# Reading an antibody interface, swap by swap

The antibody studied here covers a patch of strands and loops on a Not-complex component from Haematococcus lacustris, a surface where aromatic rings lie among arginines and glutamates. Nothing has been tested at the bench: all structures and effects on binding come from computation.

The target, possibly a single domain of the protein: MDPECLFFAFYFQPDSLQQYLAAHELKRQSWRFHKQHNAWFQRFTEPQITSEEYEQGAYVYFDYNIVHDDLQTGWCYRRKENFTFRYDALEDELRTQS

The starting heavy and light variable domains: VH: QVQLQESGPGLVAPSQSLSITCTVSGFSLTKYVVNWVRQPPGKGLEWLGMIIYNDFTNYNSALKSRLSISKDNSKSQVFLKMNSLHTDDTARYYCARQLSSGLLYWGQGTTLTVSS VL: DIVLTQSPASLSASVGETVTITCRASGNIYGELAWYQQKQGKSPQLLVYSSSKLADGVPSRFSGSGSGTQYSLKINSLQPEDFGSYYCQHGYELPLTFGGGTKLEIK

Predicted structure:
Amino acid sequence: MDPECLFFAFYFQPDSLQQYLAAHELKRQSWRFHKQHNAWFQRFTEPQITSEEYEQGAYVYFDYNIVHDDLQTGWCYRRKENFTFRYDALEDELRTQS
Amino acid sequence: QVQLQESGPGLVAPSQSLSITCTVSGFSLTKYVVNWVRQPPGKGLEWLGMIIYNDFTNYNSALKSRLSISKDNSKSQVFLKMNSLHTDDTARYYCARQLSSGLLYWGQGTTLTVSS
Amino acid sequence: DIVLTQSPASLSASVGETVTITCRASGNIYGELAWYQQKQGKSPQLLVYSSSKLADGVPSRFSGSGSGTQYSLKINSLQPEDFGSYYCQHGYELPLTFGGGTKLEIK
Repeated sequence: MDPECLFFAFYFQPDSLQQYLAAHELKRQSWRFHKQHNAWFQRFTEPQITSEEYEQGAYVYFDYNIVHDDLQTGWCYRRKENFTFRYDALEDELRTQS
Repeated sequence: QVQLQESGPGLVAPSQSLSITCTVSGFSLTKYVVNWVRQPPGKGLEWLGMIIYNDFTNYNSALKSRLSISKDNSKSQVFLKMNSLHTDDTARYYCARQLSSGLLYWGQGTTLTVSS
Repeated sequence: DIVLTQSPASLSASVGETVTITCRASGNIYGELAWYQQKQGKSPQLLVYSSSKLADGVPSRFSGSGSGTQYSLKINSLQPEDFGSYYCQHGYELPLTFGGGTKLEIK
């Protein structure tokens, strides 16, 4: 399935079967949801640091905001270097109708 | 020692498809990102796309309908395919390994000429 | 997509001079900018990444600076081997893009 369709279903069809199926498929494609950023991340490269509490490295994430900041729009993939992904921020269970 | 080497057909007719192979050594495709870049004669560099460990790809916005990047980790090869060739696709095609925000290791490039 | 605009498009300078090339981004790239040197008939070579970090083996006469949307490459005391083309490239947003290039020629 086209990843853009998955992000659309996830962000614009909340509390639907489509949202649940989109999250399931994104997790299958190695995306992980970060609860505080409200965004899907995946590793760009192998993490430089890995521990029981976090990993750190370069990631790709999908910026769901239509307007990102003063000079640019969102709804695109972005890279983030030297990012600490704490595992306590990870949403790692699928929820039906959440 | 990190090396990348491109190989391709050299000369192709318009409307046909391009297939170029990047053979890498000195690093694993499961750990590093490979990018494709082209340069028309006498012109600047144009980013075509990239592939990461899990086959996630991203492409040049103007070309994405004609581009496909894939890889075979066990053969240490990355593949670039481009359909529906035009004469303005004539260029030198490079593969390059990413370091941080830039491309550190480049192949020597392979020239594609699209001509009748 | 983020567009990178390089200036100048071409530049003539003498050995020993100091030159500065600029790269302006159409949106904030948060320092994720690289600079390349390309000599005629050769592959590009990475000079600077993350706006100001020199790649291994690059002479200290090269330096990068900038933030936000404005970035510069400075070459102190030009040497004969520094003539060629220079490109900027951002790594913040996908797709990645290059600037249009700057040709540096001997005066």

Residues are numbered sequentially along each chain, without an antibody numbering scheme. Each design is built from and compared with the reference, meaning the best design so far.

## The aromatic patch and the light-chain loops

Design 1: what happens with heavy F56S and light Y92F?

Result: The design ranks far lower than the reference. Heavy Phe56, in CDR-H2, normally rests against target Trp31, Gln42 and Tyr77. Light Tyr92, in CDR-L3, lies against target Arg78 and forms a backbone hydrogen bond with Arg79. The variant has no reliable pose, but serine probably cannot fill the space left by the ring.

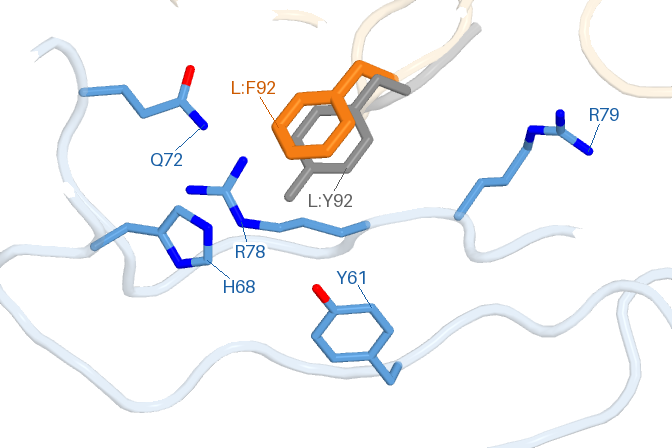
Light Y92F overlaid on the reference pose near target Arg78 and Arg79, with the old side chain gray, the new one orange and target residues blue. The close-ups each come from a single predicted structure, whose polar contacts are dashed; a bond that most other predictions lack is treated as absent in the text.

Design 2: how do heavy I52V and light N28G fare?

Result: This pair scores far below the reference. Heavy Ile52 touches target Phe44, while light Asn28, in CDR-L1, has a hydrogen bond involving backbone with target Gln72. Valine shortens a hydrophobic contact and glycine may loosen the loop, though the variant's placement is too uncertain to confirm either effect.

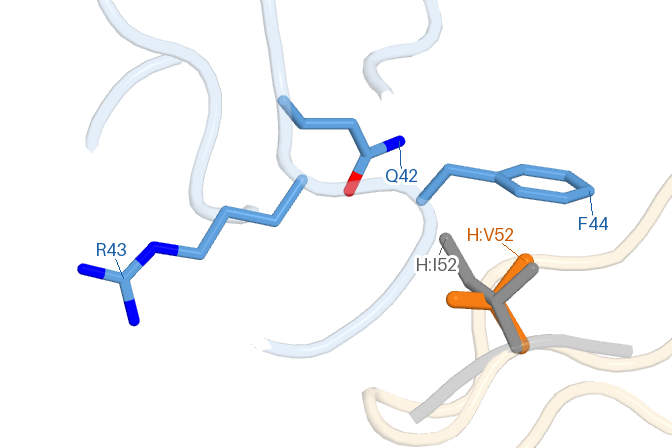
Heavy I52V overlaid on the reference pose beside target Gln42, Arg43 and Phe44.

Design 3: what follows from heavy K31R, heavy M50I and light Y92L?

Result: The combination is computed to be unfavorable. In the reference, heavy Lys31 meets target Glu46, heavy Met50 meets target Phe44, and light Tyr92 meets target Arg78. The swaps preserve charge or hydrophobic character but alter shape. No dependable structure shows which matters.

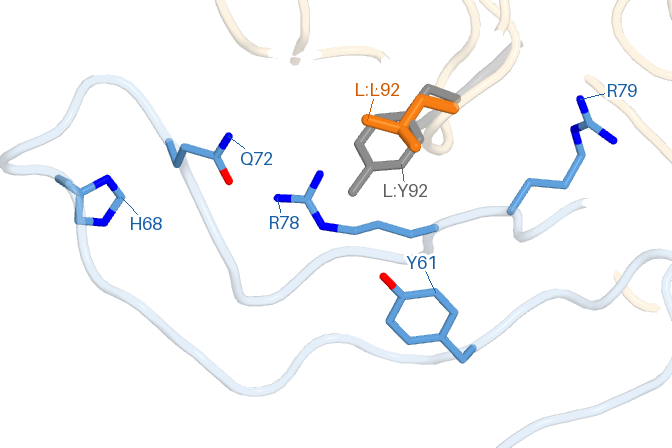
Light Y92L with target Gln72, Arg78 and Arg79.

Design 4: what do heavy F56R and light S50G do?

Result: They are predicted to weaken binding greatly. Light Ser50, in CDR-L2, only grazes target Glu81, so the larger change is likely the charged, flexible arginine replacing the heavy-chain ring beside target Trp31 and Tyr77. That remains an inference, since the new contacts are unresolved.

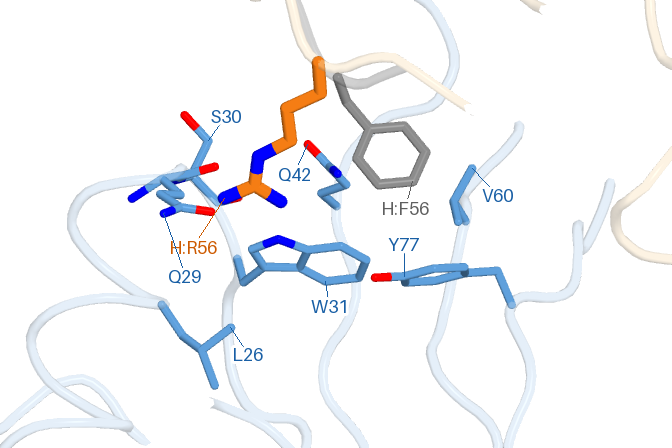
Heavy F56R overlaid on the reference pose among target Trp31, Gln42, Val60 and Tyr77.

Design 5: where do heavy Y53N, heavy F56Y and light Y92F rank?

Result: Far lower than the reference, and without a trustworthy pose. Heavy Tyr53 gives up the ring that leans on target Arg43, heavy position 56 gains a hydroxyl among the target's aromatics, and light position 92 loses one near target Arg78. Light Y92F also appears in design 1, so it could contribute to both drops.

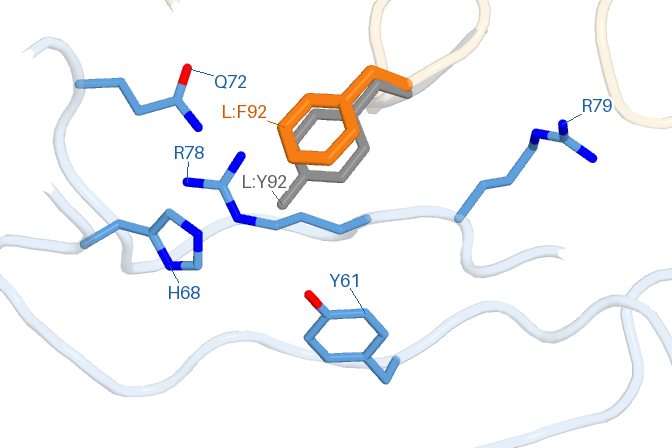
Light Y92F overlaid on the reference pose near target Tyr61, Arg78 and Arg79.

Design 6: what comes of heavy F56W and light E93Y?

Result: The design ranks about level with the reference, which is kept. Heavy Trp56 retains the contacts with target Trp31, Gln42 and Tyr77 and also reaches Val60. Light Glu93 touches target Cys76 and forms a salt bridge with Arg78. Tyrosine keeps the cysteine contact and replaces the bridge with packing and a hydrogen bond. Both rings seem tolerated, although opposing effects could cancel.

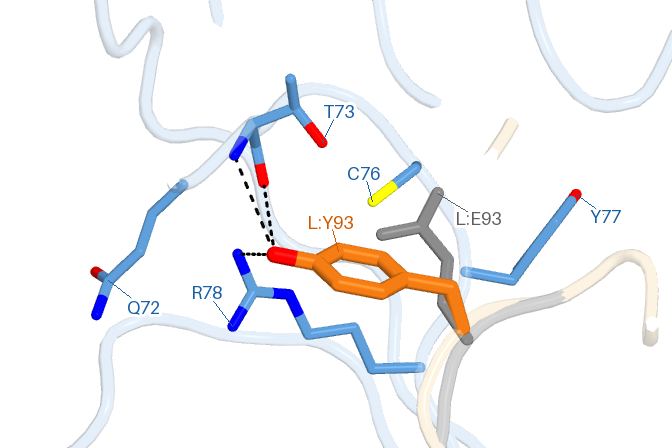
Light E93Y beside target Cys76, Tyr77 and Arg78.

## CDR-H2, CDR-H3 and the charged residues facing them

Design 7: what is the effect of heavy Y53V, heavy N54K and light E93Y?

Result: The modelled interaction gets much stronger, and all three swaps enter the new reference. Heavy Val53 keeps tyrosine's contact with target Arg43 and adds Phe44 and Thr45. Heavy Lys54 trades asparagine's hydrogen bond to target Gln42 for packing against Ser30 and Gln42, despite the like charge of Arg43 nearby. Light Tyr93 spreads over target Gln72, Cys76 and Arg78, hydrogen bonding to the arginine.

Elsewhere, heavy Lys31 gains a backbone hydrogen bond with target Glu46 and heavy Ile52 reaches target Gln42, while heavy Ser101 and light Asn28 lose their bonds to target Glu81 and Gln72, respectively. A snugger CDR-H2 may explain the gain, but no swap is isolated.

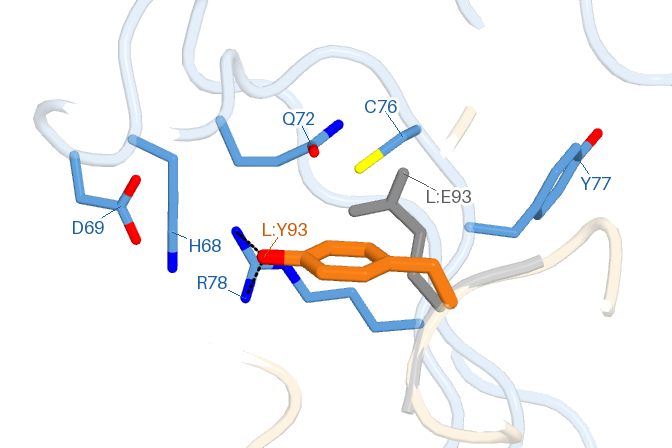
Light E93Y among target Gln72, Cys76 and Arg78.

Design 8: how does the antibody respond to heavy S100R, heavy S101R and light G91T?

Result: It scores far below the reference. In CDR-H3, heavy Ser100 hydrogen bonds to target Glu81 and heavy Ser101 skims target Arg79 and Glu81. Light Gly91 bonds through its backbone to target Arg79. The variant cannot be placed with confidence. Arginines might suit the glutamate, but they may also crowd the site and repel target Arg79.

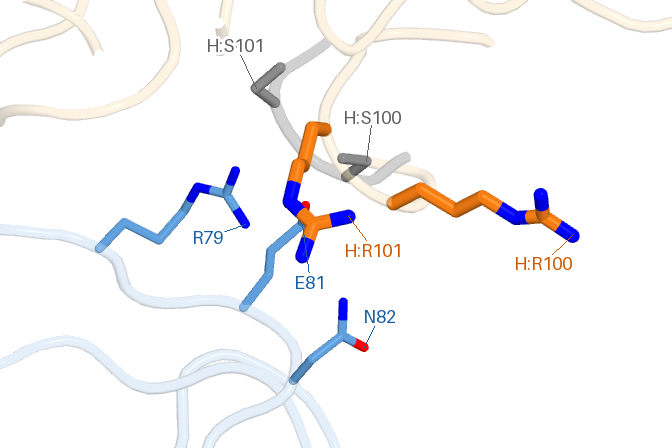
Heavy S100R and S101R overlaid on the reference pose near target Arg79 and Glu81.

Design 9: what about heavy K54N, heavy S101D and light Y93E?

Result: This set is computed to be strongly unfavorable. Heavy Asn54 keeps target Ser30 but loses Gln42, and heavy Asp101 merely brushes target Arg79. Light Glu93 regains its salt bridge with target Arg78 but releases Gln72 and Cys76. Heavy Lys31 also leaves target Glu46, and heavy Val53 leaves target Arg43. The restored charge pair apparently cannot offset the lost packing, and the new aspartate may add its own cost.

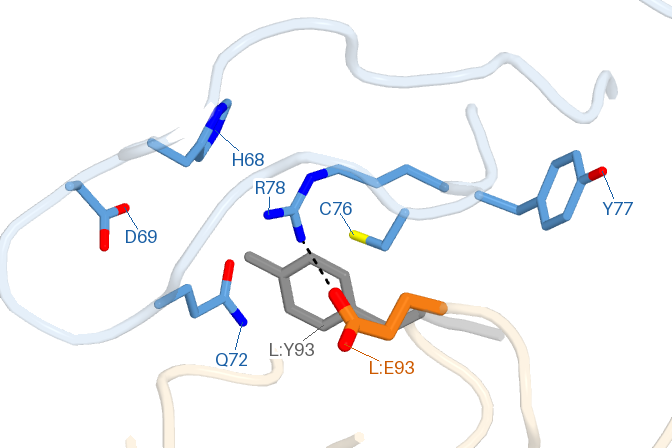
Light Y93E with target Gln72, Cys76 and Arg78.

Design 10: how do heavy V33S and heavy S100D compare with the reference?

Result: They rank far lower, with no well-defined pose. Heavy Val33, in CDR-H1, offers a hydrophobic surface to target Phe44 that serine lacks. Aspartate at heavy position 100 puts a negative charge where serine bonds to target Glu81. Either change could be responsible.

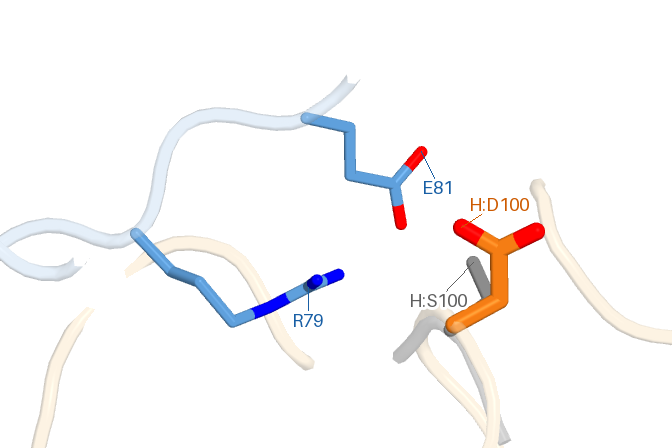
Heavy S100D near target Arg79 and Glu81.

## CDR-L3 and the surroundings of target Phe44 and Glu81

Design 11: what happens with light Y92E and light Y93E?

Result: The modelled interaction gets much weaker. In the reference, both tyrosines pack against target Arg78 and hydrogen bond to it, and light Tyr93 also covers target Gln72 and Cys76. Adjacent glutamates complement the arginine's charge, but may repel each other and offer less packing surface. The variant's geometry is too uncertain to check this.

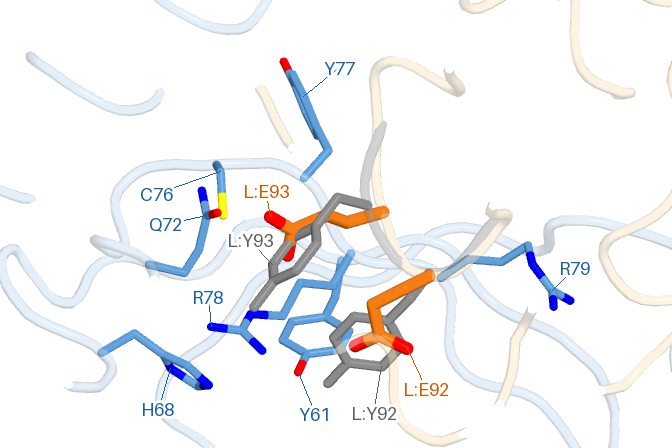
Light Y92E and Y93E overlaid on the reference pose along target Cys76, Arg78 and Arg79.

Design 12: what do heavy V33E, heavy N58L and heavy S101R bring?

Result: Together they are predicted to weaken binding sharply. Heavy Glu33 still touches target Phe44, now setting a charge against a hydrophobic ring. Heavy Leu58 and Arg101 turn marginal contacts into packing with target Tyr77 and Glu81, respectively, and heavy Gln98 gains a hydrogen bond to target Arg79.

However, heavy Phe56 loses its contact with target Val60, heavy Ser100 its bond to target Glu81, and light Glu32 its salt bridge with target Arg79. These losses plausibly outweigh the additions.

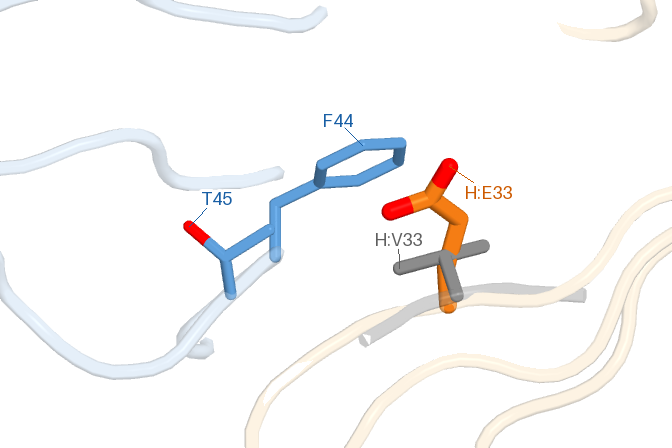
Heavy V33E beside target Phe44 and Thr45.

Design 13: how do heavy S100N and light G27A perform?

Result: The design scores below the reference. Light Ala27 settles against target Leu71, which glycine scarcely reaches. Heavy Asn100 touches target Glu81 but lacks serine's hydrogen bond, suggesting that the short hydroxyl is better placed than the longer amide.

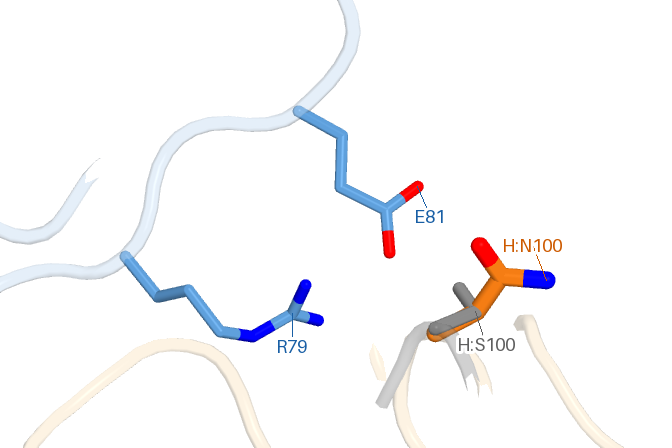
Heavy S100N next to target Arg79 and Glu81.

Design 14: what follows from heavy V53A and heavy S100A?

Result: The pair is computed to be very unfavorable and yields no credible pose. Alanine removes the branches that heavy Val53 presents to target Arg43, Phe44 and Thr45, and the hydroxyl that heavy Ser100 offers target Glu81. Both losses may count.

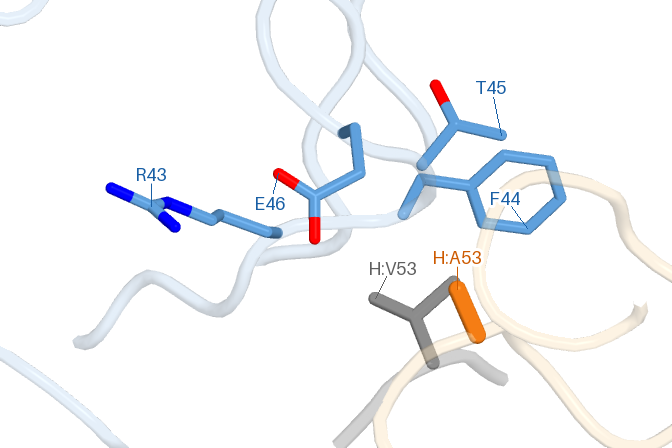
Heavy V53A facing target Arg43, Phe44 and Thr45.

Design 15: where do light G91A and light Y92E rank?

Result: The design ranks higher and becomes the reference. Light Ala91 keeps glycine's backbone hydrogen bond to target Arg79, and may stiffen the loop. Light Glu92 exchanges tyrosine's packing and hydrogen bond with target Arg78 for a salt bridge, while retaining its backbone bond with Arg79. Comparison with design 11 suggests that this glutamate works when light Tyr93 remains beside it, though the alanine may also contribute.

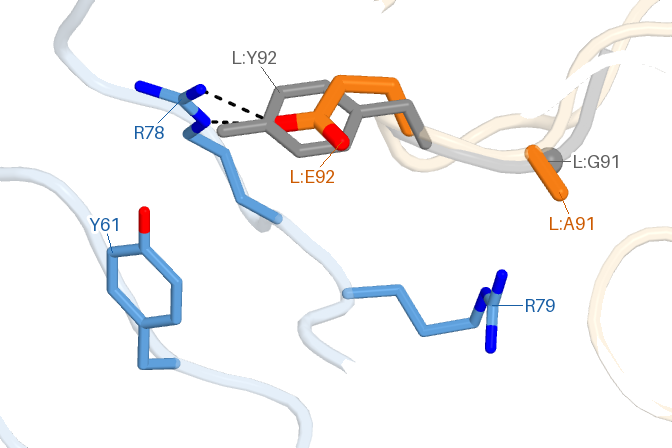
Light Y92E and G91A with target Tyr61, Arg78 and Arg79.

## What this target wants from a binder

Design 15 is the best overall, carrying heavy Y53V and N54K with light G91A, Y92E and E93Y. It ranks far higher than the start, and its predicted interface is moderately confident.

Its sequences: VH: QVQLQESGPGLVAPSQSLSITCTVSGFSLTKYVVNWVRQPPGKGLEWLGMIIVKDFTNYNSALKSRLSISKDNSKSQVFLKMNSLHTDDTARYYCARQLSSGLLYWGQGTTLTVSS VL: DIVLTQSPASLSASVGETVTITCRASGNIYGELAWYQQKQGKSPQLLVYSSSKLADGVPSRFSGSGSGTQYSLKINSLQPEDFGSYYCQHAEYLPLTFGGGTKLEIK

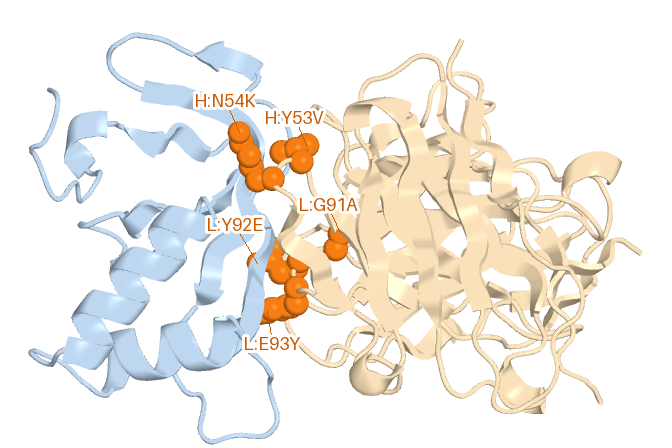
The whole final complex, with the target pale blue, the binder pale orange and side chains that differ from the start as orange spheres.

Because swaps always come in groups, individual preferences are inferred. Around target Phe44, the predictions favor hydrophobic side chains at heavy Val33, Met50, Ile52 and Val53, with heavy Gln98 alongside. They favor heavy Lys31 against target Glu46 and heavy Lys54 against target Ser30 and Gln42. Heavy position 56 appears to need a hydrophobic ring, phenylalanine or perhaps tryptophan, for target Trp31, Val60 and Tyr77.

Along the target strand from Cys76 to Arg79, the predictions favor backbone hydrogen bonds from light Ala91, Glu92 and Leu94, with light Tyr93 supplying broad packing. Light Glu92 and Glu32 pair with target Arg78 and Arg79, respectively, and the small hydroxyl of heavy Ser100 meets target Glu81.

The predictions disfavor designs with polar or charged replacements at heavy 33 or 56, charges at heavy 100 or 101, loss of the heavy Ser100 hydroxyl, or glutamates at both light 92 and 93.